# Editing a nanobody against siroheme decarboxylase

The starting design is a nanobody that sits across a strand of the siroheme decarboxylase beta subunit from Methanosarcina barkeri.

Target sequence: MDKTDVKLLKLVQDGIPITHSPFKGFASELGISEQEVVDRLKNLQKAGKIRRFAASIGHRAIGITANAMCVWNVPDEQIETVGNIMAEFPEVTHCYERPRYPDWPYNLFTMVHSYTPEDCEKVAVRISEATGIRDYTLFFSEREFKKTGVRL

Starting nanobody: QVQLVETGGGLVQPGGSLRLSCTASGFIFKYYLMYWVRQAPGKGLEWLSGISNVLYSTSYARSVKGRFTISRDNAKNTLYLQMNSLQPDDTAVYFCVKVSMDLATGAISTYWGQGTQVTVSS

Structure prediction before any mutation:
């Protein structure tokens, strides 16, 4: 990770503007092309350096346009092991535990990012196979569905 | 516009059966967790059952487990509730519920149909 990557990470740490060309300002400040900004962000994401980007903005700009919150019903005694396995997936940006309720049995949450909703489903299947957890559900962004043709 | 339309309610004798349907439109049905919830006269809301959008795993309230079966047909955008061994205390308005999550906060939100009346009496 070079000095340009460090500066880029600092510039995007507070989010990326919702505009038609969100990286144009970053490119100007760094003295590089917009395409190079996108390429550097893709490499940083693949290297696991930007796992905490706001999903709706940064990932879309580099071709990752879908996200899902996967919620899992994990036996309490397996939570730490399962959570550690899930966190190793590069598509997972967040992995955290939450309490159960009578109408909500899911106690482990993972934010998954990929190129399409179908790719998010495939990631969830891979996580399920790796962990043995079969009881899960996915939530997709309401904003994502609205952008793809239901609104705006 | 999101719409959930429940059908199949009515009057039934104790021990009888009904199948409720909920037809969904205005959203991509296959991507959403769906619930059935009921409200008996003068009572609060009671969650009954949920069905996931992946592998169609199901969950049930203890009051209906073994008697009610939730299912979905994503090709028809339709959610179902098969209700068997109905008793007078199953009398209620039954609602189909779409469950959504704000991915930024994890907050759950719900969209409800108008409901269908089920009356169990001899």
């Amino acid at each position: 990770m070079d000095k340009t990557d460090v500066k880029l990470l600092k510039l995007v740490q507070d989010g990326i503007p919702i505009t038609h060309s969100p990286f144009k300002g970053f490119a100007s400040e760094l003295g590089i092309s917009e395409q190079e900004v996108v390429d550097r962000l893709k490499n940083l994401q693949k290297a696991g350096k930007i796992r905490r980007f706001a999903a709706s903005i940064g990932h879309r700009a580099i071709g990752i346009t879908a996200n899902a919150m996967c919620v899992w019903n994990v036996p309490d005694e397996q939570i730490e092991t399962v959570g550690n396995i899930m966190a190793e997936f590069p598509e997972v940006t967040h992995c955290y535990e939450r309490p159960r309720y009578p109408d909500w049995p899911y106690n482990l949450f993972t934010m998954v990012h990929s190129y399409t909703p179908e790719d998010c489903e495939k990631v969830a299947v891979r996580i399920s196979e790796a962990t043995g957890i079969r009881d899960y559900t996915l939530f997709f962004s309401e904003r994502e569905f609205k952008k793809t043709g239901v609104r705006l | 516009q999101v719409q959930l339309v429940e059908t199949g309610g009515g009057l039934v004798q104790p021990g009888g059966s009904l199948r409720l349907s909920c037809t969904a439109s205005g959203f991509i049905f296959k991507y959403y967790l769906m619930y059935w919830v009921r409200q008996a006269p003068g009572k609060g809301l009671e969650w009954l059952s949920g069905i996931s959008n992946v592998l169609y795993s199901t969950s049930y309230a203890r009051s209906v487990k073994g008697r009610f079966t939730i299912s979905r047909d994503n090709a028809k955008n339709t959610l179902y509730l098969q209700m068997n061994s109905l008793q007078p205390d199953d009398t209620a308005v039954y609602f189909c519920v779409k469950v959504s999550m704000d991915l930024a906060t994890g907050a759950i939100s719900t969209y409800w149909g108008q409901g269908t009346q089920v009356t169990v009496s001899s």

Numbering is sequential along each chain, with no antibody scheme. CDR2 follows the target from Arg134 to Leu138, CDR1 faces an acidic patch around target Glu118 and Glu121, and CDR3 covers a hydrophobic surface including target Met69, Trp104 and Phe139. All structures and changes in binding are computed, and none is confirmed by measurement.

## The acidic patch and neighboring strand

Trial 1 is K30R+L55N+A107E. Leu55 rests on target Arg134 and Tyr136, while Lys30 and Ala107 make no lasting contact. Predicted affinity increases relative to the start, making this the running best. Arg30 forms salt bridges to target Glu118 and Glu121, Asn55 hydrogen-bonds to the target's Arg134 backbone, and Glu107 stays free. Either new polar interaction could explain the gain.

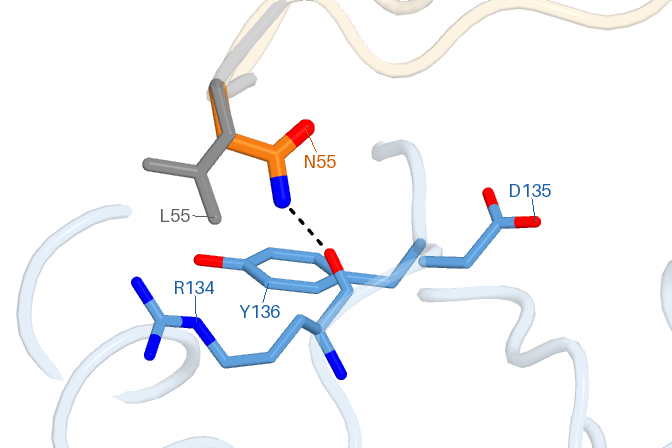
L55N beside target Arg134, Asp135 and Tyr136, with the old side chain gray, the new one orange and target residues blue. Only one of the repeated predictions is pictured each time, with dashes for its possible hydrogen bonds; some don't hold up in repeat predictions, and the text doesn't count them.

Trial 2 is S52A+I108L+T110H. Ser52 hydrogen-bonds to target Thr137 and the Tyr136 backbone, Ile108 lies against target Trp104, and Thr110 has no steady partner. Against the running best, the prediction comes out equivalent, so nothing is kept. Ala52 only grazes the target, Leu108 retains the tryptophan contact, and His110 adds none. The serine's bonds appear dispensable.

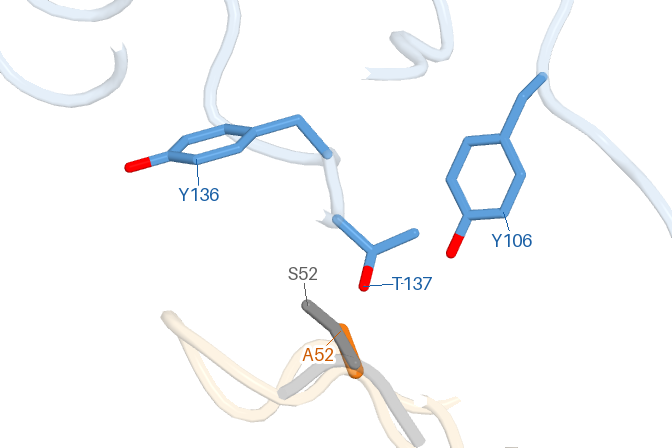
S52A near target Tyr106, Tyr136 and Thr137.

## The surface around target Phe139

Trial 3, L33M+I108L, changes residues touching target Phe139 and Trp104, respectively. I'd call it neutral for predicted binding, and the running best stands. Met33 additionally reaches target Tyr106 and Thr137, and Leu108 adds Phe139, so wider contact alone seems insufficient.

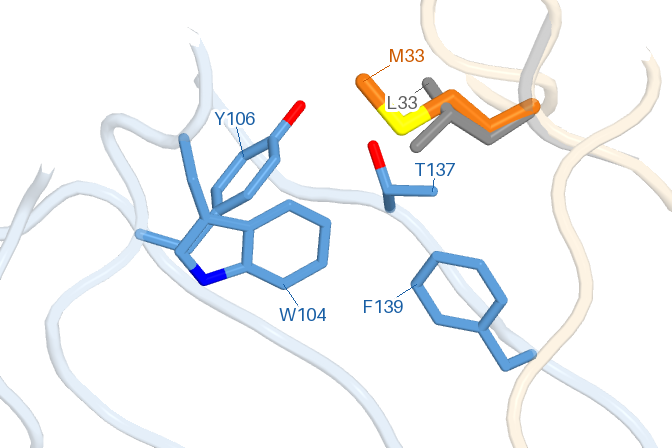
L33M among target Trp104, Tyr106, Thr137 and Phe139.

Trial 4 is G26I+F27Y+L103Y. Gly26 and Phe27 just brush target Leu152, whereas Leu103 nestles among target residues including Met69, Met111 and Phe139. In summary, a predicted setback, which is dropped. The variant cannot be placed reliably. Tyrosine may be too bulky for the leucine's site, though either CDR1 edit could be responsible.

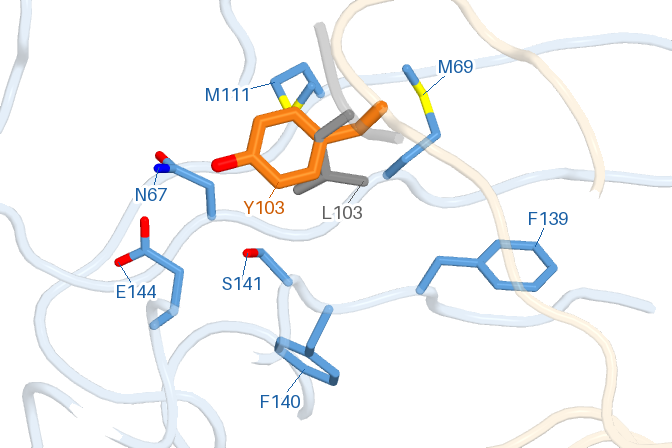
L103Y with target Met69, Met111, Phe139 and their neighbors.

## The CDR1 side

Trial 5 is I28E+L33W+N55Y. Ile28 contacts target Phe145 and Val150 through Leu152, Leu33 sits on target Phe139, and Asn55 bonds to the target's Arg134 backbone. Modelled affinity falls far below the running best, and the edits are discarded. With no trustworthy pose, I can only suggest causes: charge on a greasy patch, crowding by tryptophan, or a lost backbone bond.

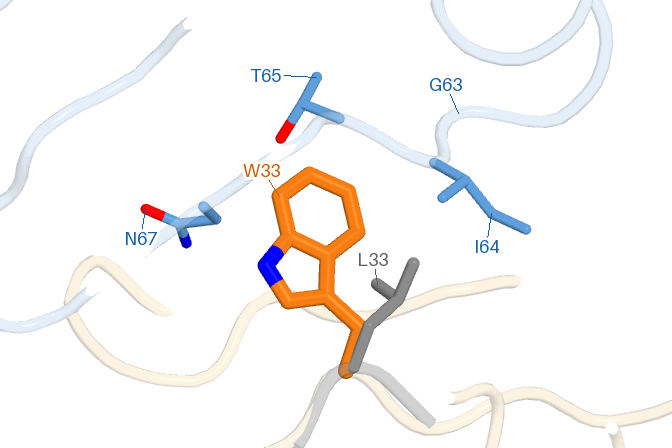
L33W with target Gly63, Ile64, Thr65 and Asn67, the old binder overlaid on the new pose.

Trial 6 is I28D+Y31V. Ile28 occupies that same patch, while Tyr31 touches target Pro117, Phe140 and Phe145 and hydrogen-bonds to Glu118. The prediction reads worse than the running best, so neither stays. Asp28 finds no stable partner, Val31 keeps only target Phe140, and binder Arg30 loses its salt bridges. Both packing and charge pairing probably suffer.

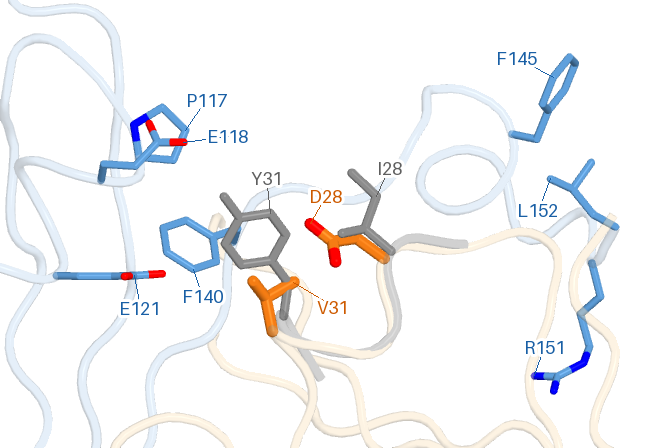
I28D+Y31V near target Pro117, Glu118, Phe140 and Phe145.

Trial 7, Y31R+S57H, replaces the same tyrosine along with Ser57, which hydrogen-bonds to target Asp135. I'd call this a big winner for predicted binding, and it becomes the running best. Arg31 still touches target Pro117 and Phe140 and now forms a salt bridge with Glu118. His57 keeps the bond to target Asp135 and also leans on Arg134. More positive charge plausibly suits the acidic patch, but the two edits cannot be separated.

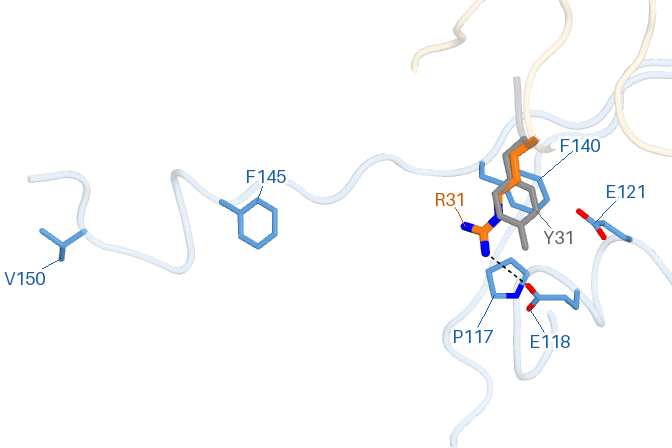
Y31R with target Pro117, Glu118, Glu121 and Phe140.

## CDR3 and CDR2 along the strand

Trial 8 is K98N+L103V. Lys98 pairs with target Glu142, and Leu103 contacts target Met69 and Phe139 through Ser141. The summary is a large predicted setback, not carried forward. The nanobody shifts: Asn98 meets target Phe145, Val103 stays on the hydrophobic surface, and binder Leu33 loses target Thr137 and Phe139. The missing charge or the shorter side chain may change how it seats.

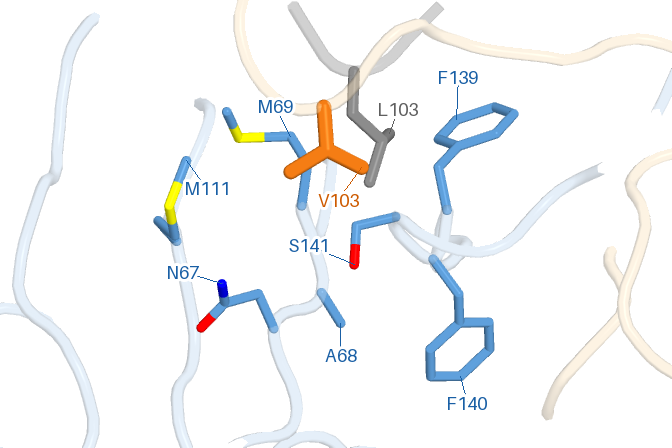
L103V among target Met69, Met111, Phe139 and Phe140.

Trial 9 is Y56L alone, at a position without steady target contact. Computed affinity matches the running best, which stays unchanged. Leucine finds no partner either, suggesting that this side chain contributes little.

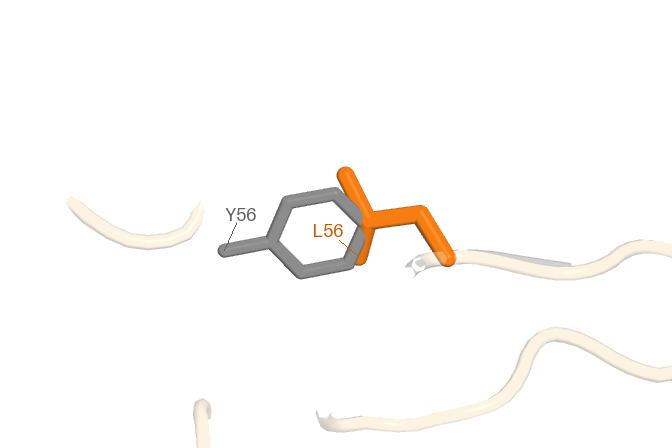
Y56L, with no target residue close enough to draw.

Trial 10 is V54M+H57Y+T105W. Val54 touches target Glu121, Tyr136 and Leu138, His57 bonds to target Asp135, and Thr105 skims target Arg98. Against the running best, it is predicted far worse and is rejected. Met54 keeps the valine's partners, and Trp105 reaches a new patch around target Leu41 and Gln45. However, Tyr57 lacks the histidine's hydrogen bond and binder Lys98 loses its salt bridge, which may outweigh the added packing.

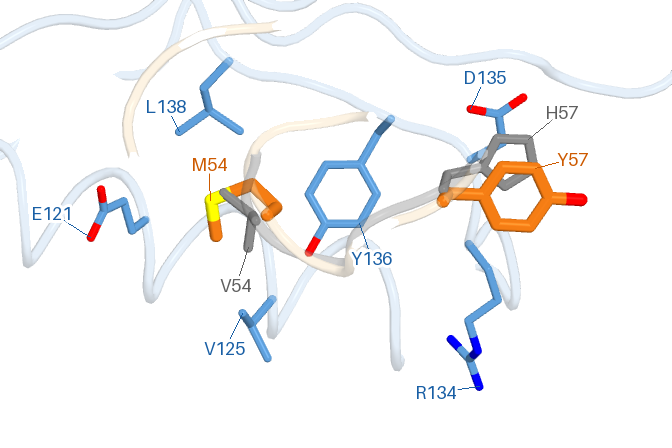
V54M+H57Y near target Glu121, Asp135 and Tyr136, the old binder overlaid on the new pose.

Trial 11 is S52N+V54D. Ser52 now rests against target Thr137, and Val54 against target Glu121, Tyr136 and Leu138. I'd call it a heavy loser for expected binding, so both are dropped. Asn52 bonds to the target's Tyr136 backbone, but Asp54 puts a negative charge beside target Glu121. Repulsion and lost hydrophobic contact are likely explanations, though unseparated from the other edit.

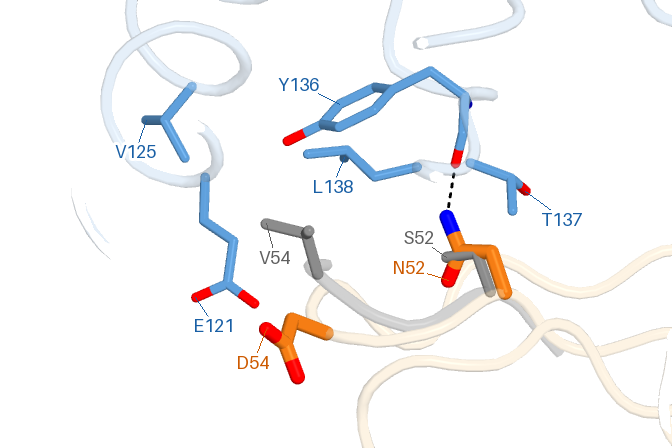
S52N+V54D beside target Glu121, Tyr136, Thr137 and Leu138.

## Polar contacts at both ends of the strand

Trial 12 is Y32K+N55L+I108V. Tyr32 hydrogen-bonds to target Glu142, Asn55 bonds to the target's Arg134 backbone, and Ile108 touches target Trp104. In short, a major predicted setback, and nothing is kept. Lys32 gains a salt bridge to target Glu142 and Val108 stays on the tryptophan. Leucine's side chain cannot make the backbone bond, however, and binder Arg30 loses target Glu118, either of which might matter more.

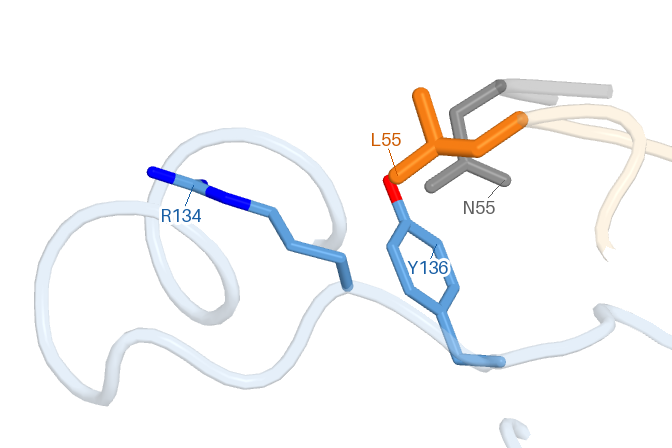
N55L next to target Arg134 and Tyr136.

Trial 13 is R31Y+N55G+H57S, at residues making polar contacts with target Glu118, Arg134 and Asp135, respectively. Predicted affinity drops sharply relative to the running best, which stands. Tyr31 trades the salt bridge for a hydrogen bond, Gly55 loses contact, and Ser57 still bonds to target Asp135. Undoing trial 7 probably accounts for some of the loss, and the glycine may add to it.

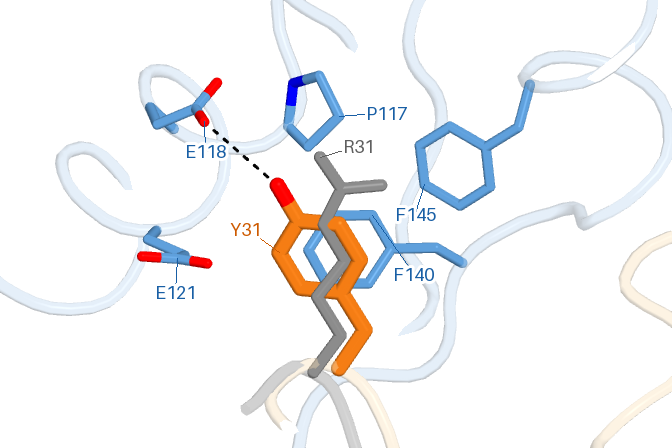
R31Y with target Pro117, Glu118, Phe140 and Phe145.

## Around target Trp104 and the strand's center

Trial 14 is G106L, where the glycine has no lasting target contact. The computed result is worse than the running best, so glycine stays. Leu106 reaches target Tyr96, but binder Tyr32 loses its bond to target Glu142 and binder Val54 leaves target Glu121. The loop may need glycine's flexibility or small size.

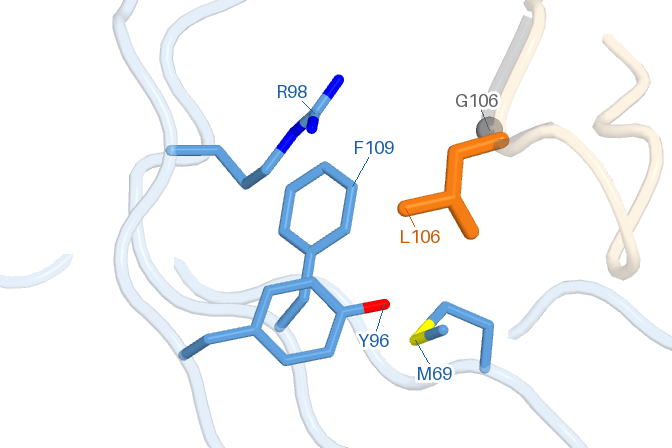
G106L near target Met69, Tyr96, Arg98 and Phe109.

Trial 15 is Y35R+Y56L+I108L. Tyr35 hydrogen-bonds to the target's Asp103 backbone, Tyr56 is free, and Ile108 lies on target Trp104. I'd call it a winner for predicted binding, and all three join the running best. The new residues repeat the old contacts, leaving the gain unexplained. Y56L and I108L appear earlier in neutral trials, so arginine's charge near the aspartate is a plausible but unisolated cause.

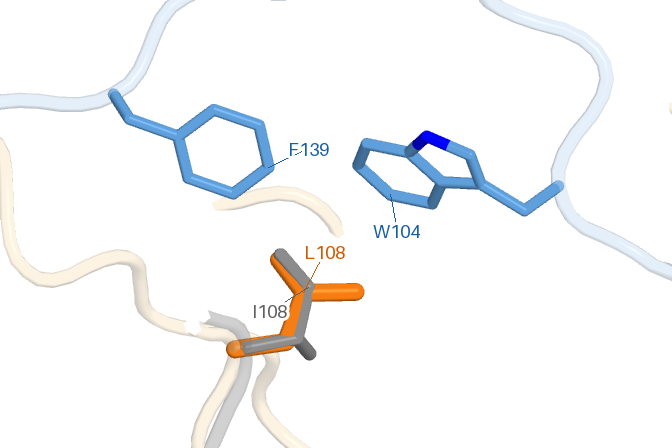
I108L with target Trp104 and Phe139, the old binder overlaid on the new pose.

Trial 16 is R31Y+N53Y+M101F. Arg31 pairs with target Glu118, Asn53 bonds to target Thr137 and the Leu138 backbone, and Met101 fits among target Met69, Trp104 and Phe139. It sums up as a severe predicted setback and is discarded. No dependable pose emerges, so lost polar bonds and aromatic crowding remain guesses.

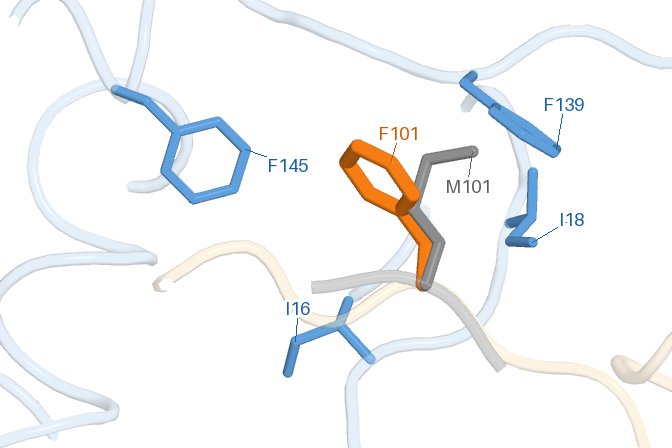
M101F with target Ile16, Ile18, Phe139 and Phe145, the old binder overlaid on the new pose.

Trial 17 is S52A alone, with the serine resting on target Thr137. Modelled affinity rises slightly over the running best, and the edit is kept. Alanine makes the same contact. Shedding a hydroxyl that no longer bonds to the target might help a little.

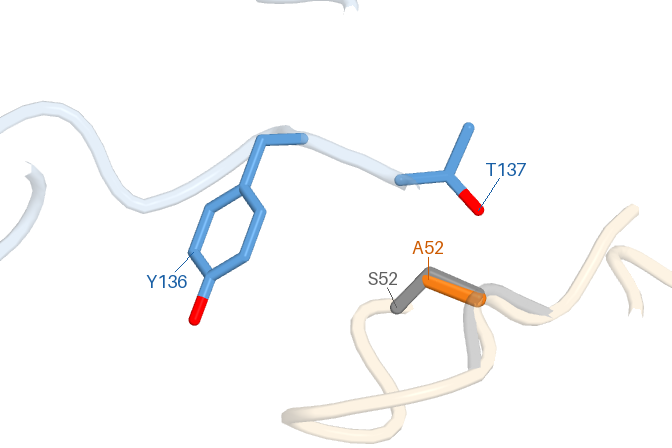
S52A beside target Tyr136 and Thr137.

## What this target wants

The overall best carries K30R+Y31R+Y35R+S52A+L55N+Y56L+S57H+A107E+I108L. It is predicted to bind far better than the start, with a confidently modelled interface.

Final nanobody: QVQLVETGGGLVQPGGSLRLSCTASGFIFRRYLMRWVRQAPGKGLEWLSGIANVNLHTSYARSVKGRFTISRDNAKNTLYLQMNSLQPDDTAVYFCVKVSMDLATGELSTYWGQGTQVTVSS

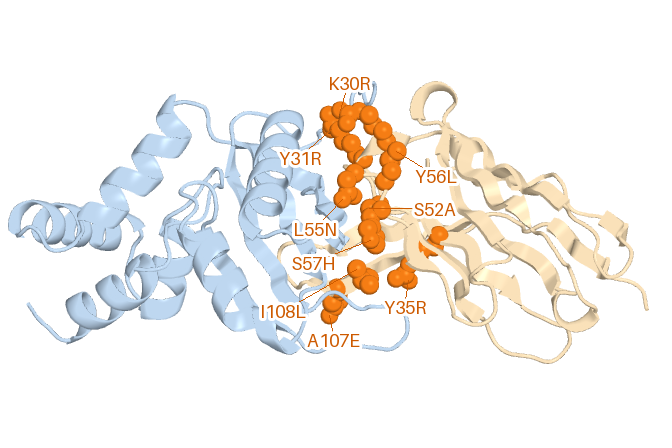
The final complex, with the target pale blue, the binder pale orange and side chains that differ from the start as orange spheres.

The predictions favor arginines at binder positions 30 and 31, facing target Glu118 and Glu121. Along the strand, they favor hydrogen bonding from binder Asn53, Asn55 and His57, alongside small, nonpolar Ala52 and Val54. Binder Leu33, Val99, Met101, Leu103 and Leu108 supply nonaromatic hydrophobic cover around target Phe139 and Trp104, while binder Arg35 bonds to the target's Asp103 backbone. Much of this rests on grouped edits or modelled contacts alone.

The predictions disfavor leucine at binder position 106 and, less certainly, acids at 28 or 54 and aromatics at 33, 53, 101 or 103. Extra packing does not appear to compensate for disrupting the existing polar contacts.